User: What does the starting design look like, and how does it sit on its target?

Target, bacterial ribosome-binding factor A: MSTYQRPERVAQQLTQILSALLRQGVRDPRVTPLTITRVRMSPDLRVADINVVPLGGDGNGEELVAGLESATGFLRRQVGRQLRLRHTPELRFHLDTMLDQAIEMTRLLDRMSSEREE

Starting minibinder, 81 residues: MSKKKEKKEKKEKRIEELEELIQEVRDAGDELEEALKEAYVTTKDKKLRKKILSLMKNVQENAARNVKAIIREIAEIAKEQ

Here is the predicted structure of the unmutated complex.
Amino acid sequence: MSTYQRPERVAQQLTQILSALLRQGVRDPRVTPLTITRVRMSPDLRVADINVVPLGGDGNGEELVAGLESATGFLRRQVGRQLRLRHTPELRFHLDTMLDQAIEMTRLLDRMSSEREE
Amino acid sequence: MSKKKEKKEKKEKRIEELEELIQEVRDAGDELEEALKEAYVTTKDKKLRKKILSLMKNVQENAARNVKAIIREIAEIAKEQ
């Protein structure tokens, strides 16, 4: 076995594959147009964590992720057909909350600064 | 390959490149935030600690703004005919 891939390259390949598959659509109507914002592979390449947001930012993120979770079996099979790995990774979808996390961090940091001042 | 099919493929490739750019922006922001957290933990100077907190806030806000802008660009490309 002379060729196997690093997690970062697999994540890049998986982004391309999933982006194309999800733009073609899945049958679950909860899976609306979306943007993939992060793909991280576990070091052993058995798990992929995929962060998504609704396209345009206005959709229902919870329903989007629920629909993706119901479609993981189909998506994993399609990924397995295109990705040349010993094991097709488990796909775990998450709603990307980056803006909410930045706001909460800002509030935390502001509170810490005020308490320490006096 | 027809002109219509070629145009659609170029559009999809541009969206994929922007999705990859989003990941790069997030990763760069995470790396800078981690470095600032390490500096914060090791620093005892009160004024410097405040500056580090301000920089961490700016890093997170800038990364979030940049990602949001890229997402809007993707949405505009998706509307193109």

Expert: The structures and binding effects discussed here are predictions, not measurements. The binder uses two helices. Helix 1 is mostly polar and crosses the target's helix around T15 and its strand from T35 to R40. Helix 2 lays largely hydrophobic side chains along the target's helical stretch from M98 to S113 and also reaches target V53 and L55. Each mutant is compared with the template, the best design up to that point.

User: True or false: R26Q would cost the binder some binding.

Expert: True, predicted binding is lost. In helix 1, R26 rests against target M98 and R38, despite sharing R38's charge, and forms a salt bridge with target D96. Glutamine gives up that charge pairing, but the mutant cannot be placed reliably, so the cause is uncertain.

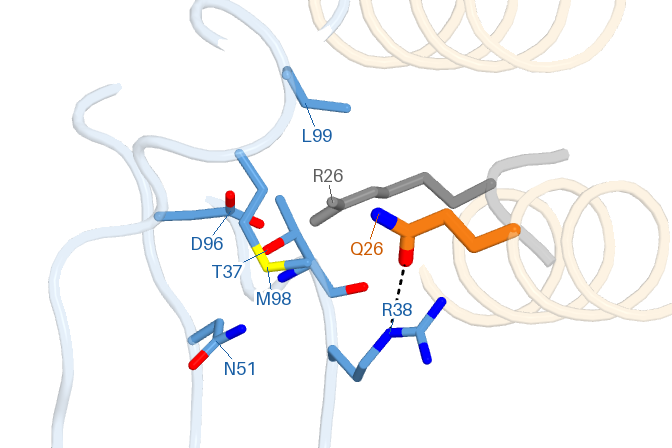
R26Q near target R38, D96 and M98, with the old side chain gray, the new one orange and target residues blue. Throughout, dashed lines are the polar contacts of just the one model drawn; the text follows the consensus of the predictions, so the two can differ.

User: What do Y40K, I71K and A78V together do to affinity?

Expert: They reduce predicted affinity. Binder Y40 leans on target M112, I71 meets target V53, and A78 grazes target L55. Lysines may suit those greasy spots poorly, but the mutant's placement is uncertain and no single change can be blamed.

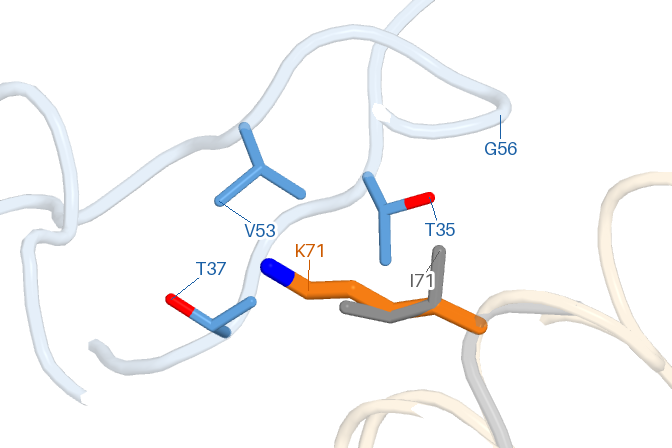
I71K laid onto the earlier pose, near target T35, T37, V53 and G56.

User: Would E20I count as affinity-maturing?

Expert: Yes, it matures predicted affinity. Helix 1 trades a hydrogen bond to target Q16 for isoleucine contacts with target Q12 and T15. Covering the carbon portions of these polar residues is probably worth more than the lost bond. E20I joins the template.

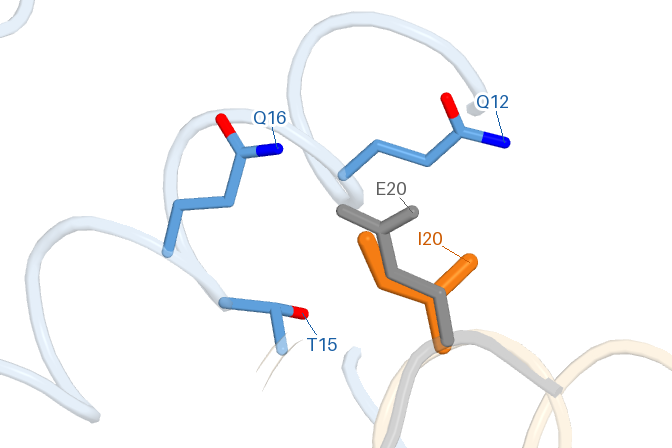
E20I beside target Q12, T15 and Q16.

User: Is the A78V mutant a stronger binder?

Expert: No, it is predicted to bind about as well. Either residue touches target L55, a loop residue, from helix 2. Elsewhere, binder E12 replaces E16 as the salt-bridge partner of target R23, and binder E19 reaches target T35. The template stays.

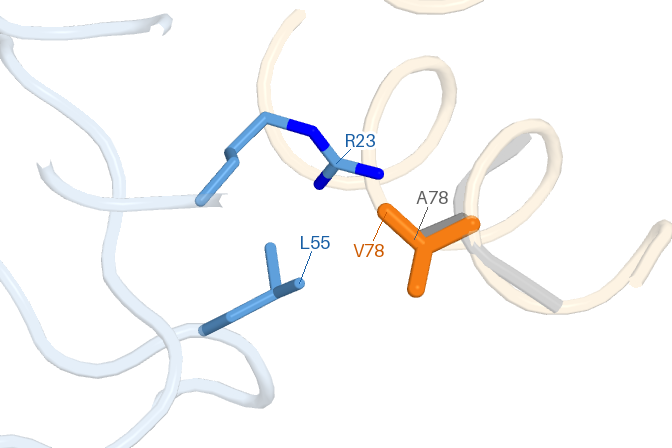
A78V with target R23 and L55.

User: Does binding go down after R49K?

Expert: No, it stays level in the prediction. In helix 2, R49 lies near the like-charged target R116. Lysine makes no lasting contact, and binder E19 again picks up target T35.

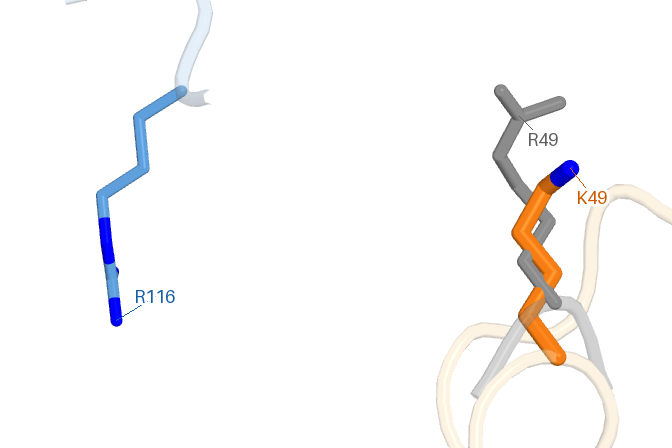
R49K near target R116.

User: Were the binder to carry R49E, how would it fare?

Expert: Likely on par with the template. Glutamate turns the like-charge pairing with target R116 into a salt bridge, but water may compete with it enough to cancel the benefit. R49 stays.

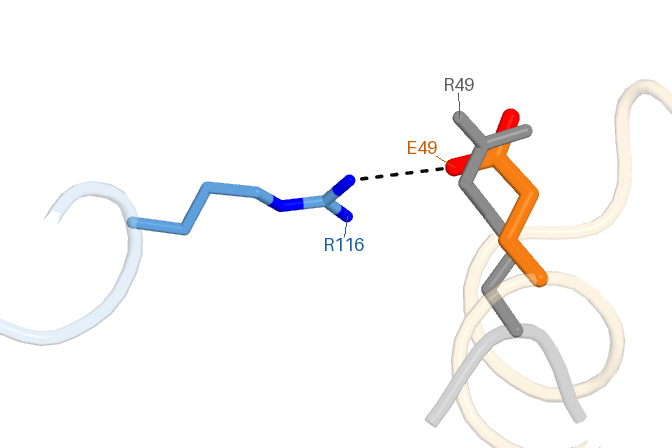
R49E near target R116.

User: True or false: L53W would cost some binding.

Expert: False; predicted binding is retained. In helix 2, L53 nestles against target L109, M112 and S113, whereas tryptophan finds no consistent partner. The contacts do not explain why that loss is tolerated. L53 stays.

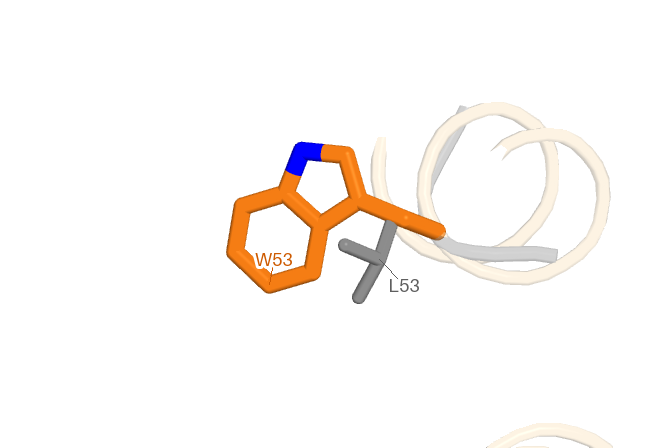
L53W, with the old binder laid onto the new pose and no target residue close enough to draw.

User: What does I71A do to affinity?

Expert: It sharply reduces predicted affinity. I71 reaches from helix 2 to target T37, V53 and G56, and the mutant has no dependable placement. Alanine is probably too small to fill this spot, which suggests I71 is a hydrophobic anchor.

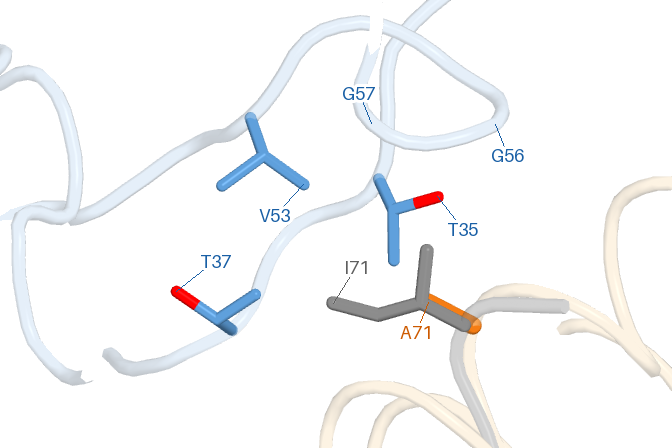
I71A near target T35, T37, V53, G56 and G57.

User: Would E24L, D27Y and K57L together mature affinity?

Expert: No, they severely erode predicted affinity and leave the binding mode unresolved. Binder E24 has no regular partner, D27 forms salt bridges with target R38 and R40, and K57 lies against target T106. Losing the aspartate's charge is a plausible cause, though it is not tested alone.

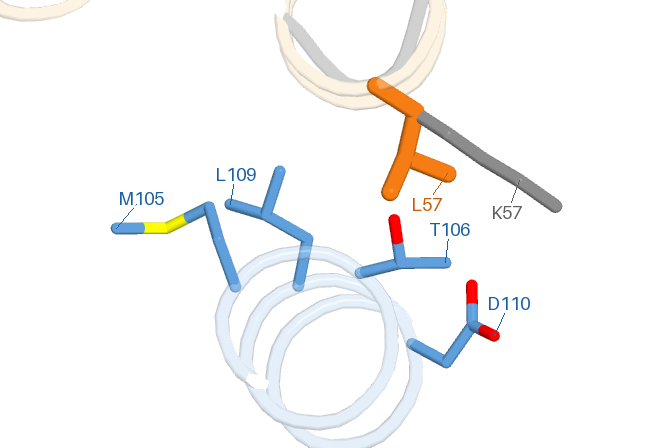
K57L laid onto the earlier pose, near target M105, T106, L109 and D110.

User: Is the mutant with Q23W, D27Q and Q60I stronger?

Expert: No, it is predicted to be weaker. Tryptophan keeps binder Q23's hydrogen bond to the target V39 backbone but leaves target T15, T37 and R38 for E8 and Q12. Binder Q27 loses both salt bridges, and E16 loses its bridge to target R23. In helix 2, I60 adds target M105 to its contact with A102. The polar losses may outweigh the extra packing.

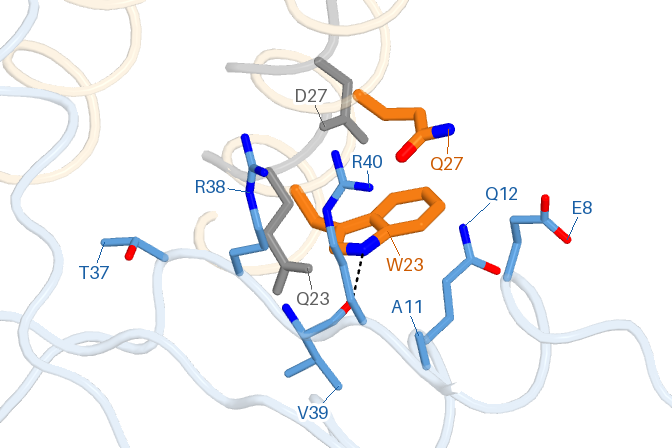
Q23W and D27Q near target E8, Q12, T37, R38, V39 and R40.

User: Does binding go down after E19I, M56I and A64V?

Expert: Yes, predicted binding falls steeply, and no trustworthy arrangement emerges. Binder E19 hydrogen-bonds to target S19 and the I36 backbone, which an isoleucine side chain cannot do. Binder M56 and A64 meet target L109 and L99. All three replacements are beta-branched and could also strain the helices, so the blame cannot be assigned.

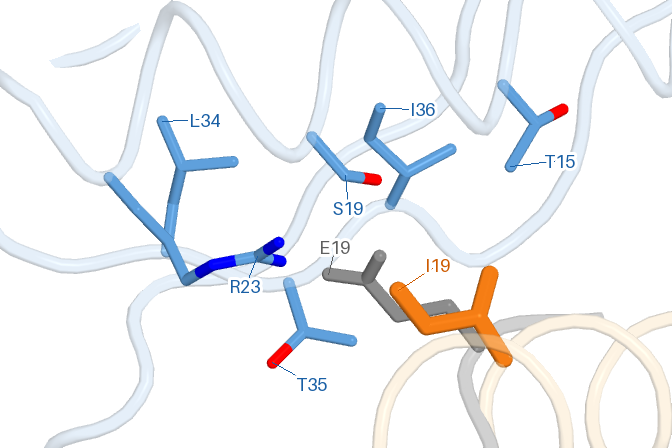
E19I near target T15, S19, R23, T35 and I36.

User: Were the binder to carry V67E, how would it fare?

Expert: Likely worse than the template. Both residues touch target M98 from helix 2, but glutamate presumably pays to shed water beside a methionine that cannot balance its charge.

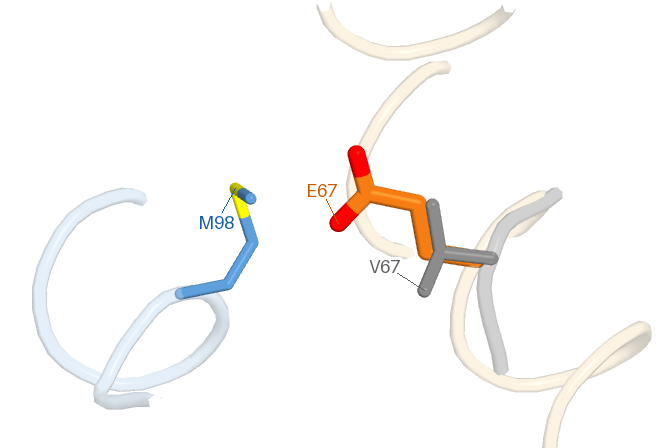
V67E against target M98.

User: True or false: R26Q, Q60I and A63F together would cost some binding.

Expert: False; predicted binding gains greatly, and all three enter the template. Binder Q26 gives up the salt bridge to target D96 but escapes the like charge of R38, hydrogen-bonds to the T37 backbone and still touches R38 and M98. Binder I60 covers target A102 and M105. Binder A63 only brushes target M98, and F63 holds no persistent contact. R26Q alone fares worse on the starting design, so its effect may depend on its company, and no single change earns the credit.

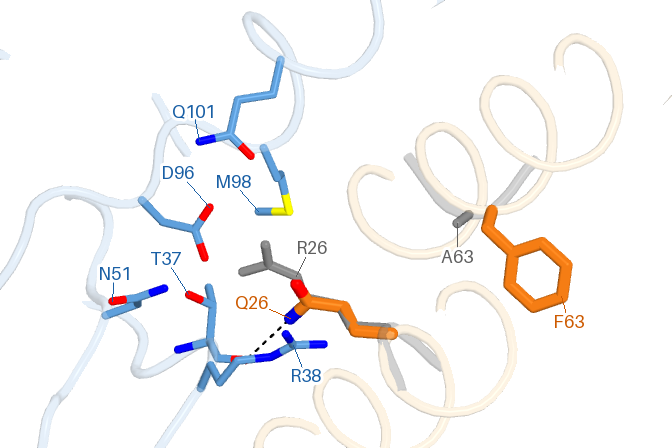
R26Q and A63F near target T37, R38, D96, M98 and Q101.

User: What does E16Q do to affinity?

Expert: It raises predicted affinity, and the template adopts it. Helix 1 loses a salt bridge to target R23, but the new glutamine lies against the target's own Q16 and hydrogen-bonds to its backbone. That close fit may be worth more than the charge pair. Binder E61 also loses touch with target T106.

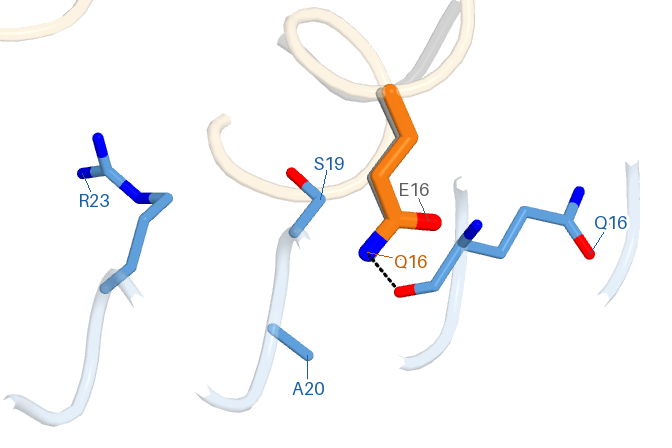
E16Q near target Q16, S19, A20 and R23.

User: Would A78V mature affinity on this template?

Expert: No, predicted affinity stays flat. Valine touches target L55 just as alanine does, so the extra bulk seems to add nothing. A78 stays.

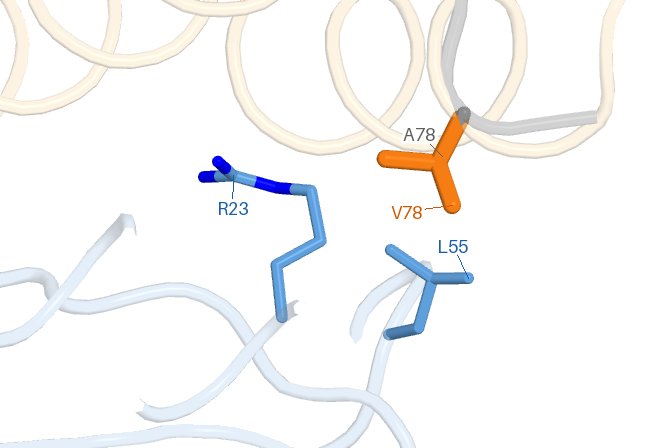
A78V with target R23 and L55.

User: Is the mutant with Q23V, I60Y and A64Y stronger?

Expert: No, it is predicted to be much weaker. Binder V23 touches only target R38, losing the hydrogen bonds to T15 and the V39 backbone. Binder Y60 shifts from target A102 toward L109, while Y64 presses on target L99 and A102. Binder Q26 gains a hydrogen bond to target R38, but D27 loses its bridge there and I71 leaves target V53. Lost polar bonds and crowding by the tyrosines could both contribute.

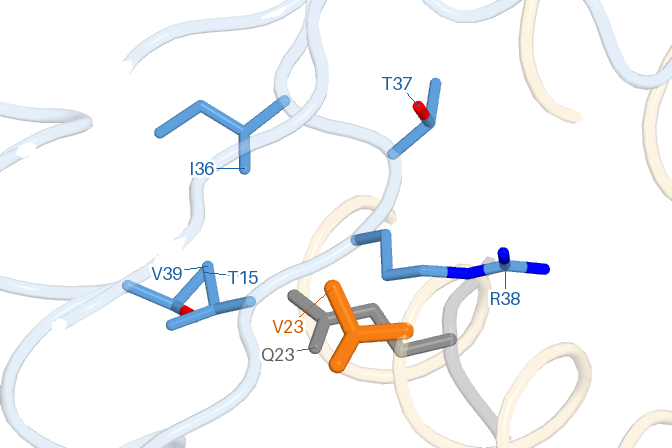
Q23V near target T15, I36, T37, R38 and V39.

User: Does binding go down after I20L?

Expert: No, it stays level in the prediction. Leucine keeps isoleucine's contacts with target T15 and Q16 and adds Q12, so hydrophobic bulk seems to matter more than exact shape. I20 stays.

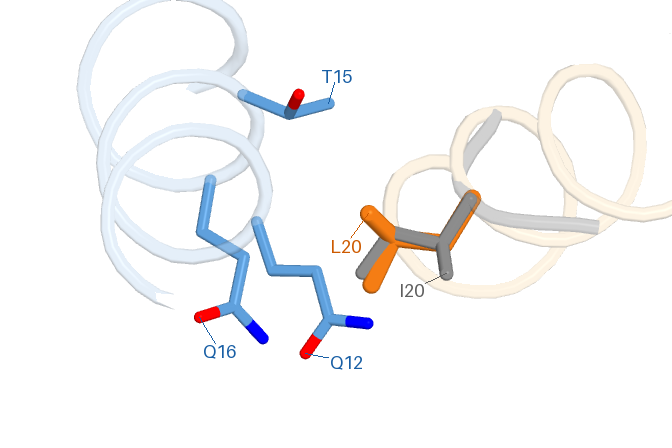
I20L beside target Q12, T15 and Q16.

User: Which design comes out best?

Expert: The one carrying E16Q, E20I, R26Q, Q60I and A63F. It is predicted to bind far better than the starting design, with a confidently modelled interface.

Final sequence: MSKKKEKKEKKEKRIQELEILIQEVQDAGDELEEALKEAYVTTKDKKLRKKILSLMKNVIENFARNVKAIIREIAEIAKEQ

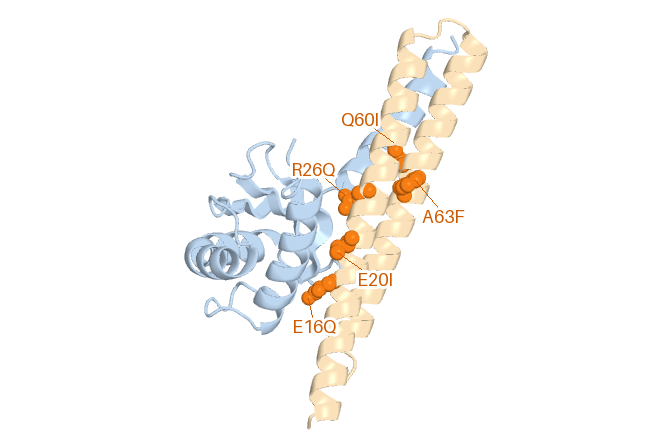
The final complex, with the target pale blue, the binder pale orange and the changed side chains as orange spheres.

User: What does this target want from a binder?

Expert: On helix 1, the predictions favor glutamine at 16 and isoleucine or leucine at 20, facing the target helix around T15 and Q16. They favor keeping binder E19 and Q23 for hydrogen bonds to the target strand's backbone, and D27 and D30 opposite target R38 and R40, although none of these is tested alone.

On helix 2, they favor hydrophobic residues: I71 against target V53 and G56, and V67 against target M98. Binder Q26, I60 and F63 are supported as a set. Positions 49, 53 and 78 tolerate the changes tried without benefiting.

The predictions argue against shrinking I71, putting an acid at 67, or combining changes that strip polar bonds from 19, 23 or 27. A new salt bridge alone does not guarantee a gain.